# Mutational analysis of an antibody Fv against the FAD assembly factor SdhE

## The target and its site

The target was the FAD assembly factor SdhE from Gammaproteobacteria, a small protein that helps attach the FAD cofactor to succinate dehydrogenase. The sequence used may be one domain of it.

Target sequence: MREMREMREQREDDRQYDRVLWRSRRGMLELDLVLVDFARARYALLPCVEQAAYRGLLDQDDWTVWDWLQRRATPPAAYAAIVESIVAFVADGVHQRRE

The binding site combined helical residues, among them E12, R19, W22, R23, E30, D32, D59 and W63, with a loop formed by R25, R26, G27 and M28. It was therefore rich in arginine, with acidic patches nearby and two exposed tryptophans. The binder was an antibody Fv.

Starting design: VH: EVQLQESGPSLVKPSQTLSLTCSVTGDRISGLDVSWIRKFPGNKLEYMGYIDYDGDTYYHPSLKSRISITRDTSKNQHYLQLSSVTTEDTATYYCANHKQFYWGEGTLVTVSA VL: DIVLTQSPATLSVTPGDSVSLSCRASQSIYSDLHWYQQKSHESPRLLIKYSSKLASGIPSRFSGSGSGTDFTLSINSVETEDFGMYFCQQDASPLLTFGGGTKLEIK

Backbone model:
Amino acid sequence: MREMREMREQREDDRQYDRVLWRSRRGMLELDLVLVDFARARYALLPCVEQAAYRGLLDQDDWTVWDWLQRRATPPAAYAAIVESIVAFVADGVHQRRE
Amino acid sequence: EVQLQESGPSLVKPSQTLSLTCSVTGDRISGLDVSWIRKFPGNKLEYMGYIDYDGDTYYHPSLKSRISITRDTSKNQHYLQLSSVTTEDTATYYCANHKQFYWGEGTLVTVSA
Amino acid sequence: DIVLTQSPATLSVTPGDSVSLSCRASQSIYSDLHWYQQKSHESPRLLIKYSSKLASGIPSRFSGSGSGTDFTLSINSVETEDFGMYFCQQDASPLLTFGGGTKLEIK
Repeated sequence: MREMREMREQREDDRQYDRVLWRSRRGMLELDLVLVDFARARYALLPCVEQAAYRGLLDQDDWTVWDWLQRRATPPAAYAAIVESIVAFVADGVHQRRE
Repeated sequence: EVQLQESGPSLVKPSQTLSLTCSVTGDRISGLDVSWIRKFPGNKLEYMGYIDYDGDTYYHPSLKSRISITRDTSKNQHYLQLSSVTTEDTATYYCANHKQFYWGEGTLVTVSA
Repeated sequence: DIVLTQSPATLSVTPGDSVSLSCRASQSIYSDLHWYQQKSHESPRLLIKYSSKLASGIPSRFSGSGSGTDFTLSINSVETEDFGMYFCQQDASPLLTFGGGTKLEIK
């Protein structure tokens, strides 16, 4: 019984991860260049609270998310940490390309 | 604001290829995925497939042997071709963007001898 | 394919009634369920996105709820302009699917 429950939970986690990757692609090039790479590189490694925050972020309007990432607006407290994680991820990628 | 508009012939004979064009206009249309959806005379909607902004295509399995979705990015036009049509392909055809929820006006295509 | 089953197929009501339309998914689609209205000779009109988020310009008498496999569109105090077809649509995966529709008609 425990093995069946754990297998079901793992399959659900895998489906959630696949959904997150699919939903991270918004059809807005500027945002997709950020979110798809972030989701692939970081989502599975995030604490559960931040994973839930990221999933909630995907339900927000694209321009709202973009304004948060561009620091043109302050995200709600629920999204503040995940937005900072994404911004930091982008900054690391830019620094690595300077060579 | 994005606008999508379908165009093409309204009557196609059985066994021919149905060809439609979707013209995309408006602000910020760069990087737009374009989907094709049809509504049959029973009010049933069928998602046919899409082409993403990288040019990769995804087709409904029931249509993949007959469908081709292509684009010309310099004209902001997307194209649907459906080969070997029968009267069961009579429907209103829409182009749409499913991520930003834009829909074209739709064009009725009748397949009749 | 993720199958969306809408019920009832037809719902006959008098203006002023409040109604609920059902959409059930064959597997969990989380909250990736959107509701459209379509009147004769018109393009689908988005009402609700992501199960419960009211689309821009849509009257507050429309609301949505549910997650997982069971979803509901509610119309509080139906108006004469609300008669037409209602569809649910999911995008939890790349192969998008639609429900079979519910026709809302005047009694």

Binder residues carry the prefix H: (heavy chain) or L: (light chain), and residues without a prefix belong to the target. Numbering is sequential along each chain. Structures and binding effects alike were computed, and none was measured.

In the starting model, H:K99 and H:Q100 of CDR-H3 reached the loop, and H:D33 of CDR-H1 formed a salt bridge with R25. On the light chain, L:D32 of CDR-L1 paired with R19 and R23, while L:Y30 met E12, Q16 and R19. Each mutant was compared with the incumbent, the best design so far, and replaced it only if predicted to bind better.

## L:S93V

With L:S93V applied, binding to the target was presumably maintained. Residue 93 lies in CDR-L3, where the serine made only slight contact with W22. The valine did the same. The exchange of a small polar side chain for a small nonpolar one probably mattered little because the position carried so little of the interface. The incumbent was kept, with serine at 93.

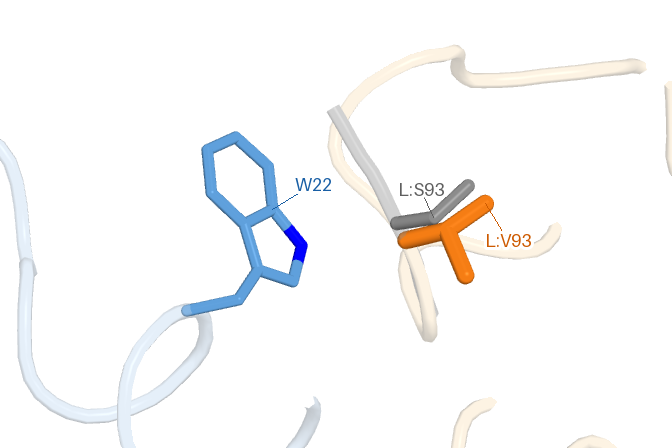
L:S93V in close-up, with the old side chain in gray, the new one in orange and the target's W22 in blue. In every panel, a dashed line is a polar contact in that particular model; only those that persist from model to model count as bonds in the text.

## H:H98Y/L:D32Y/L:K53W

The affinity conferred by H:H98Y/L:D32Y/L:K53W was predicted to trail that of the incumbent. In the incumbent, H:H98 (CDR-H3) had no steady contact, L:K53 (CDR-L2) packed against D59, and L:D32 formed salt bridges with R19 and R23. None of the three new side chains could be placed reliably. Tyrosine cannot supply the negative charge that faced the two arginines, which may explain part of the loss, but the three mutations were not separated. All were dropped.

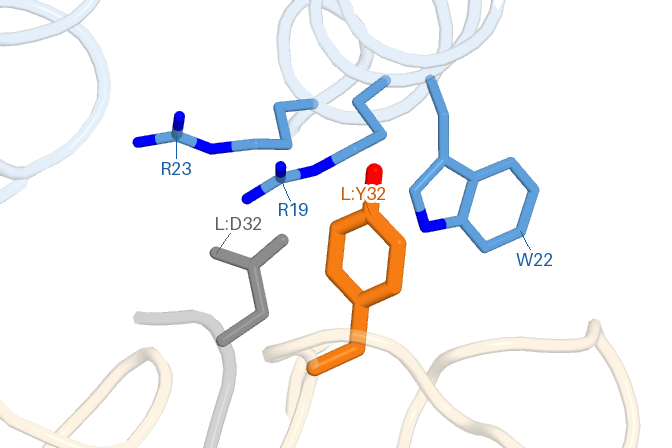
L:D32Y in close-up, with the target's R19, W22 and R23.

## L:D32N/L:S93N

Status of L:D32N/L:S93N: predicted affinity diminished versus the incumbent. Asparagine is close to aspartate in size but uncharged, so the salt bridges from L:32 to R19 and R23 were no longer possible. That is a likely reason for the decline, although L:S93N was made at the same time and neither new side chain had a dependable modelled position. The incumbent again stood.

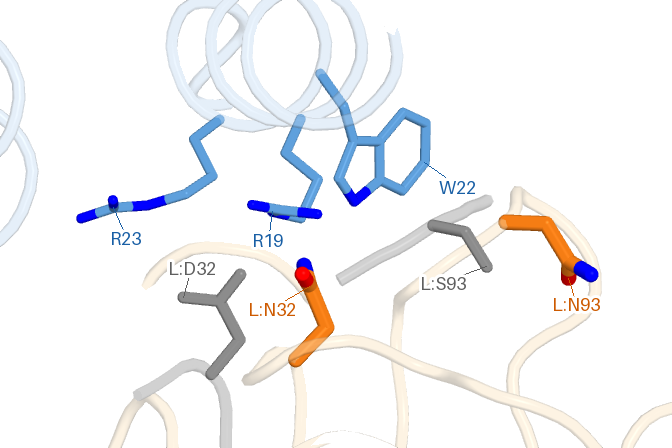
L:D32N and L:S93N in close-up, with the target's R19, W22 and R23.

## L:D32R

With L:D32R applied, binding to the target was presumably reduced. Here the mutation stood alone, so the predicted loss belonged to position 32 itself. The aspartate had bridged R19 and R23, at the price of lying near the like-charged D59. Arginine reversed the charge, and repulsion from the target's own arginines probably outweighed any attraction to D59. The arginine's modelled placement was uncertain, however. Aspartate was retained.

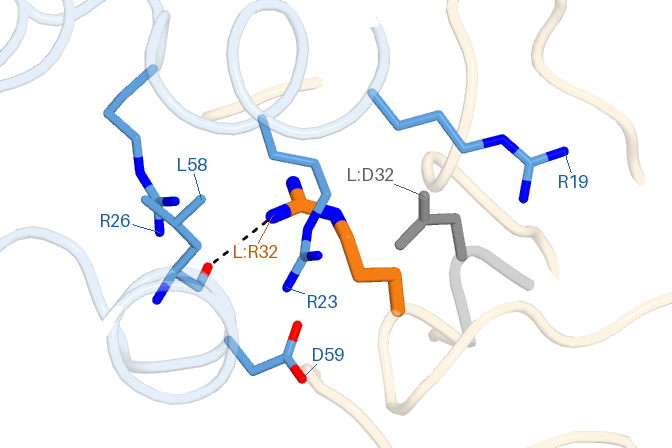
L:D32R in close-up, with the target's R19, R23, R26, L58 and D59.

## H:Y50F

The affinity conferred by H:Y50F was predicted to equal that of the incumbent. Position 50, in CDR-H2, packed on W22 as tyrosine and continued to do so as phenylalanine. The two differ only by a hydroxyl group, which had made no recorded contact with the target. The aromatic ring was thus probably the part that counted. Tyrosine stayed in the incumbent.

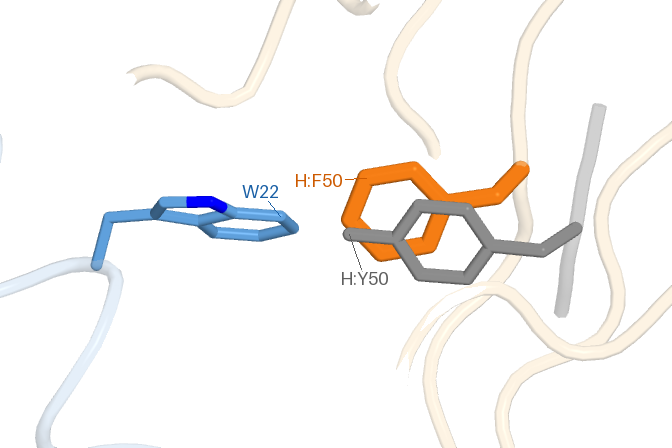
H:Y50F in close-up, with the target's W22.

## H:K99I/L:D32M/L:Y50I

Status of H:K99I/L:D32M/L:Y50I: predicted affinity diminished versus the incumbent. Three working contacts were altered together. The side chain of H:K99 had hydrogen-bonded to the backbone of W22 and R25, L:D32 had bridged R19 and R23, and L:Y50 (CDR-L2) had packed on R23 and D59. The replacements were all nonpolar, so they could offer neither the charge nor the side-chain hydrogen bonds, a plausible cause of the loss. With no reliable position for any of them, the shares could not be assigned. None was carried forward.

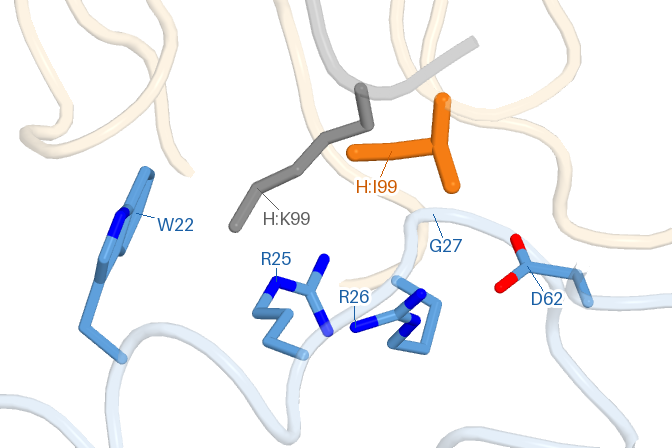
H:K99I in close-up, with the target's W22, R25, R26, G27 and D62.

## H:R28S/L:S51A/L:A92L

With H:R28S/L:S51A/L:A92L applied, binding to the target was presumably maintained. H:R28 (CDR-H1) lost its packing on W63 when shortened to serine. L:S51 (CDR-L2) touched nothing before or after, and L:L92 (CDR-L3) made only slight contact with W22, much as the alanine had. The arginine's contact with W63 was apparently dispensable in this combination, though a small compensation from another mutation cannot be excluded. The incumbent was unchanged.

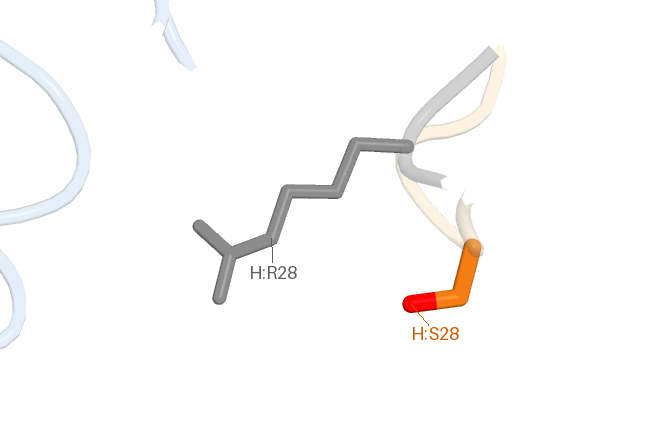
H:R28S in close-up, the old binder laid onto the new pose, with no target residue close enough to be drawn.

## H:S30T/H:L32Y

The affinity conferred by H:S30T/H:L32Y was predicted to exceed that of the incumbent. Both residues lie in CDR-H1. H:L32 had only brushed G27, whereas H:Y32 packed on M28 and W63 and hydrogen-bonded to W63. H:T30 added no more than a light touch on E30, and H:K99 lost its packing on W22. The larger aromatic side chain probably suited this partly hydrophobic patch, although the pair was tested together. Both mutations were carried forward in a new incumbent.

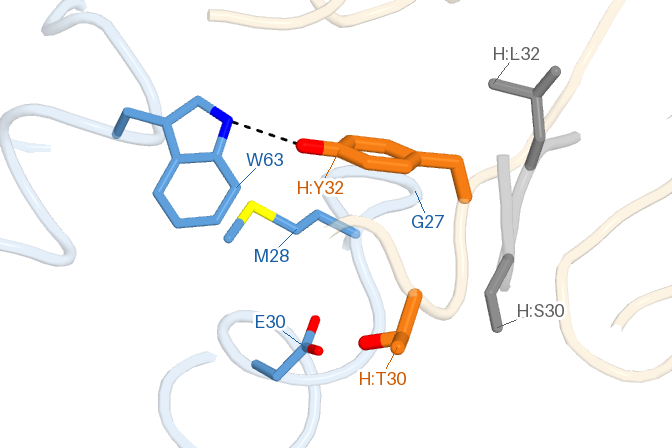
H:L32Y and H:S30T in close-up, with the target's G27, M28, E30 and W63.

## L:D32H/L:S93R

Status of L:D32H/L:S93R: predicted affinity greatly diminished versus the incumbent. In the updated design L:D32 bridged R19. Histidine carries no negative charge to replace that interaction, and L:S93R added a positive charge to an arginine-rich surroundings. Unfavorable charge is therefore a reasonable explanation, but neither side chain was confidently placed and the two effects were not separated. Both positions reverted to the incumbent's residues.

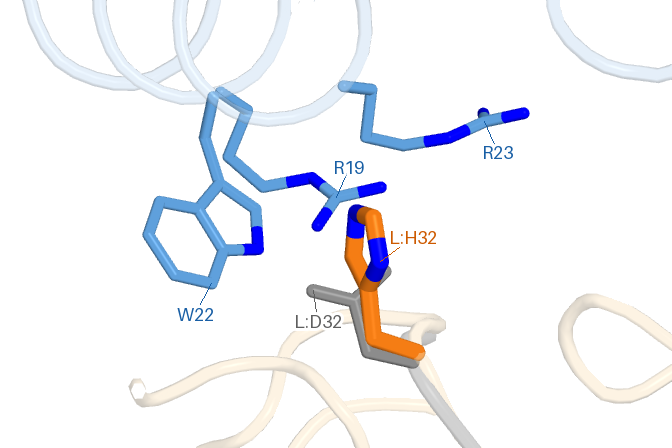
L:D32H in close-up, the variant laid onto the earlier design's pose, with the target's R19, W22 and R23.

## H:I29L

With H:I29L applied, binding to the target was presumably much reduced. This was a subtle change in CDR-H1 between two nonpolar side chains of equal size. The isoleucine had made no steady contact, while the leucine packed on M28 and W63, and the hydrogen bond from H:Y32 to W63 disappeared. New packing would ordinarily be expected to help, so the contacts do not account for so large a predicted loss. Isoleucine was kept.

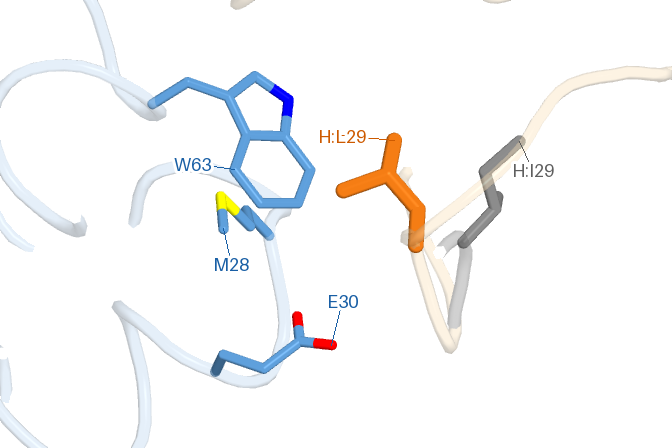
H:I29L in close-up, with the target's M28, E30 and W63.

## H:I29L/L:A92L

The affinity conferred by H:I29L/L:A92L was predicted to trail that of the incumbent by a wide margin. The first mutation had already been costly alone, and adding a larger nonpolar residue at L:92, where alanine had slightly touched W22, did not rescue it. Neither leucine had a trustworthy modelled position, so the contacts offer no further explanation. The incumbent kept H:I29 and L:A92.

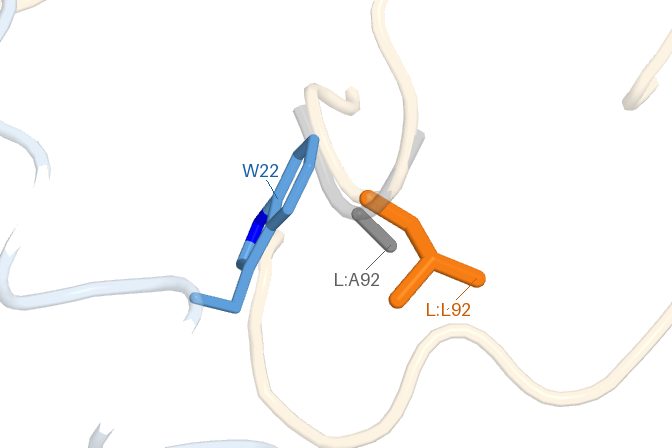
L:A92L in close-up, the variant laid onto the earlier design's pose, with the target's W22.

## H:I29L/H:D33I/L:A92L

Status of H:I29L/H:D33I/L:A92L: predicted affinity improved over the incumbent. This mutant differed from the previous one only by H:D33I, so in that context the isoleucine turned a large predicted loss into a gain.

The binder shifted on the target. H:D33 gave up its salt bridge with R25, but H:D52 (CDR-H2) formed one with the same arginine. H:I33 still packed on G27, H:L29 packed on M28 and E30, and L:L92 packed on R19. H:Y32 exchanged its contacts with M28 and W63 for packing on L29. The nonpolar isoleucine probably fitted the new arrangement better than a charged aspartate whose role had been taken over. All three mutations were carried forward.

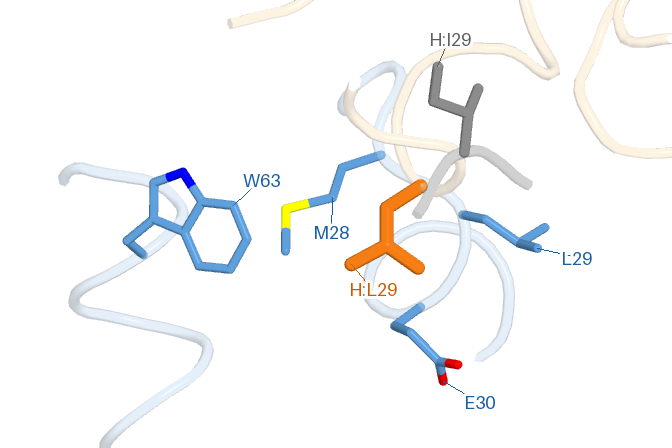
H:I29L in close-up, the old binder laid onto the new pose, with the target's M28, L29, E30 and W63.

## H:H98L

With H:H98L applied, binding to the target was presumably enhanced. The histidine, in CDR-H3, had packed on W22, yet the leucine made no steady contact. The gains lay elsewhere: H:R28 packed on W63, the side chain of H:Y53 hydrogen-bonded to the backbone of D32, and H:D56 formed a salt bridge with R25. Some contacts were lost, including a hydrogen bond from H:K99 to the backbone of R25. The benefit may thus have been indirect, since the leucine's own contacts do not explain it. H:H98L joined the incumbent.

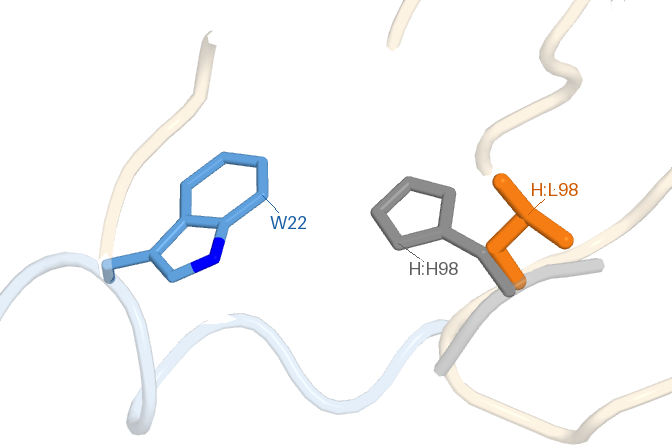
H:H98L in close-up, with the target's W22.

## H:Y50L/H:K99I/L:S93E

The affinity conferred by H:Y50L/H:K99I/L:S93E was predicted to trail that of the incumbent by a wide margin. H:L50 still packed on W22, and H:I99 kept the lysine's packing on W22, R25, R26 and G27 but lost its hydrogen bond to the backbone of W22. L:E93 came near D18, which has the same charge. The missing polar contact and this repulsion probably both counted against the mutant, and new contacts from H:Y53 and H:D54 did not compensate. The individual costs remain unknown, and no mutation was retained.

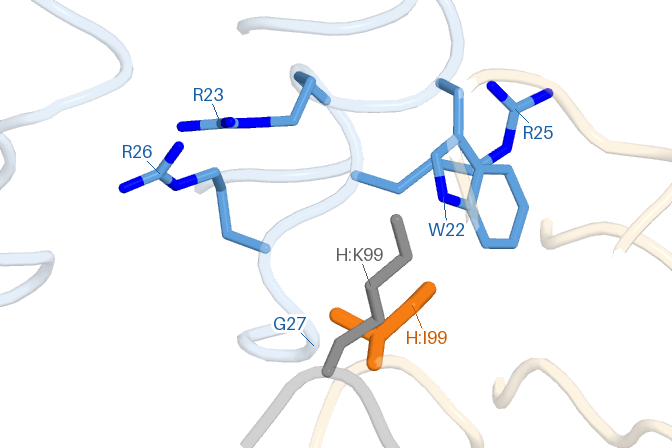
H:K99I in close-up, with the target's W22, R23, R25, R26 and G27.

## H:I33V/L:Y30M/L:S93Y

Status of H:I33V/L:Y30M/L:S93Y: predicted affinity diminished versus the incumbent. H:V33 packed on G27, and L:Y93 packed on D18. At L:30, methionine kept contact with R19 but lost the tyrosine's hydrogen bond to E12 and its packing on Q16. H:R28 also lost its contacts with E30 and W63. Methionine's lack of a hydroxyl group is one likely contributor, but the three changes cannot be ranked. The incumbent remained in place.

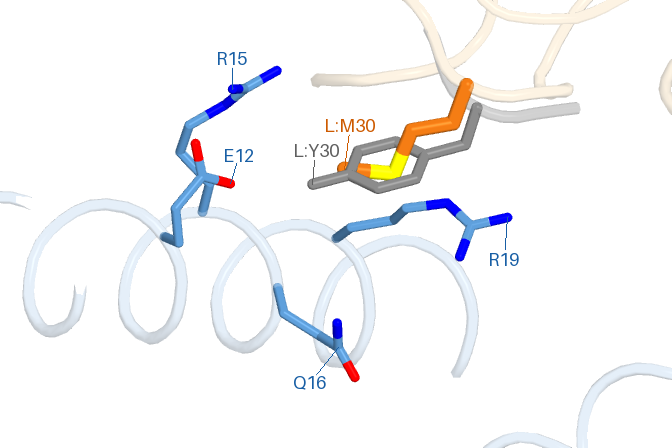
L:Y30M in close-up, with the target's E12, R15, Q16 and R19.

## H:T30S/H:D56V/L:L96H

With H:T30S/H:D56V/L:L96H applied, binding to the target was presumably maintained. H:V56 could not preserve the salt bridge with R25, but L:H96 (CDR-L3) packed on W22 and H:K99 regained its hydrogen bond to the backbone of R25. H:S30 touched L29 as lightly as the threonine had. These gains may have offset the lost charge pair, though the contacts cannot prove such a balance. The mutations were not adopted.

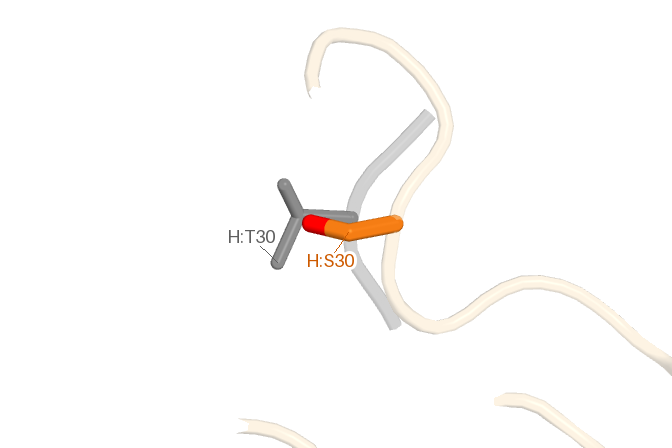
H:T30S in close-up, with no target residue close enough to be drawn.

## H:T30S

The affinity conferred by H:T30S was predicted to equal that of the incumbent. On its own, the mutation removed a methyl group that had only grazed L29, and the serine had no steady contact. H:K99 again hydrogen-bonded to the backbone of R25. So small a change at the margin of the interface probably had little to disturb. Threonine stayed.

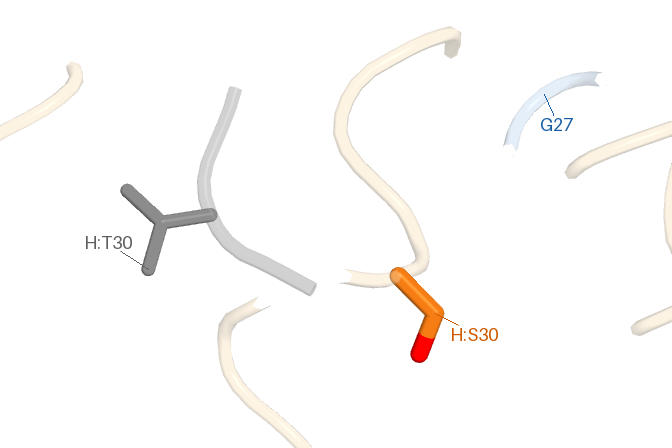
H:T30S in close-up, the old binder laid onto the new pose, with the target's G27.

## H:T30S/H:K99H/L:Y30F

Status of H:T30S/H:K99H/L:Y30F: predicted affinity greatly diminished versus the incumbent. Since H:T30S had been neutral alone, the loss probably came from one or both of the others. H:H99 still packed on W22, R25 and R26 and hydrogen-bonded to the backbone of R25, but no longer to that of W22. L:F30 kept its packing on Q16 and R19 but not the hydrogen bond to E12. Lost polar contacts are the likeliest explanation, and the incumbent was left unaltered.

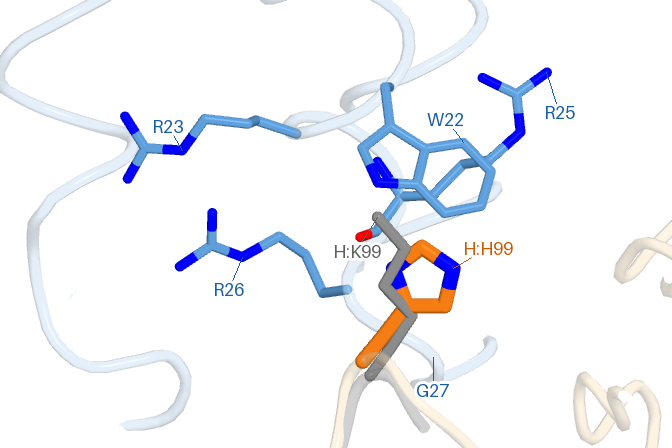
H:K99H in close-up, with the target's W22, R23, R25, R26 and G27.

## The resulting design

The best design overall was the one reached with H:H98L. Relative to the start it carried H:I29L, H:S30T, H:L32Y, H:D33I, H:H98L and L:A92L, and its predicted affinity was far better.

Final design: VH: EVQLQESGPSLVKPSQTLSLTCSVTGDRLTGYIVSWIRKFPGNKLEYMGYIDYDGDTYYHPSLKSRISITRDTSKNQHYLQLSSVTTEDTATYYCANLKQFYWGEGTLVTVSA VL: DIVLTQSPATLSVTPGDSVSLSCRASQSIYSDLHWYQQKSHESPRLLIKYSSKLASGIPSRFSGSGSGTDFTLSINSVETEDFGMYFCQQDLSPLLTFGGGTKLEIK

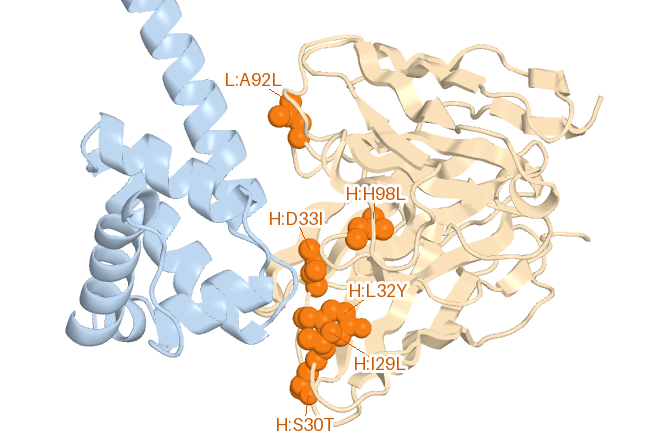
The whole final complex, with the target in pale blue, the binder in pale orange and the side chains that differ from the start as orange spheres.

## What this target wants from a binder

The predictions favored matching the target's arginines with acid. L:32 was the clearest case: aspartate faced R19, and arginine alone in its place was predicted to weaken binding. Asparagine, tyrosine, methionine and histidine also appeared only in weaker mutants, though always with other changes. On the heavy chain, H:D52 and H:D56 both paired with R25 in the final model. The second seemed replaceable, as valine was tolerated there in combination, while H:D52 was never varied.

W22 and the loop after it favored a mixture of packing and hydrogen bonding. An aromatic residue suited H:50, where tyrosine and phenylalanine were predicted to be equivalent. Lysine appeared best at H:99, since isoleucine and histidine occurred only in weaker mutants, but never alone. Tyrosine at L:30, which combined packing on R19 with a hydrogen bond to E12, deserves the same cautious preference over methionine and phenylalanine.

CDR-H1 had to be judged as a unit. Leucine at H:29 was predicted to be harmful beside H:D33 but acceptable beside H:I33, and tyrosine at H:32 arrived with a predicted gain. At H:98, leucine was favored over histidine without a steady contact of its own.

The periphery was more forgiving. H:30 accepted serine or threonine, and L:93 accepted serine or valine. Larger or charged residues at L:93 occurred only in weaker combinations, so they are best avoided until tested singly. Above all, the predictions advise against placing positive charge opposite R19 and R23, or giving up the polar contacts to E12 and the W22 backbone for packing alone.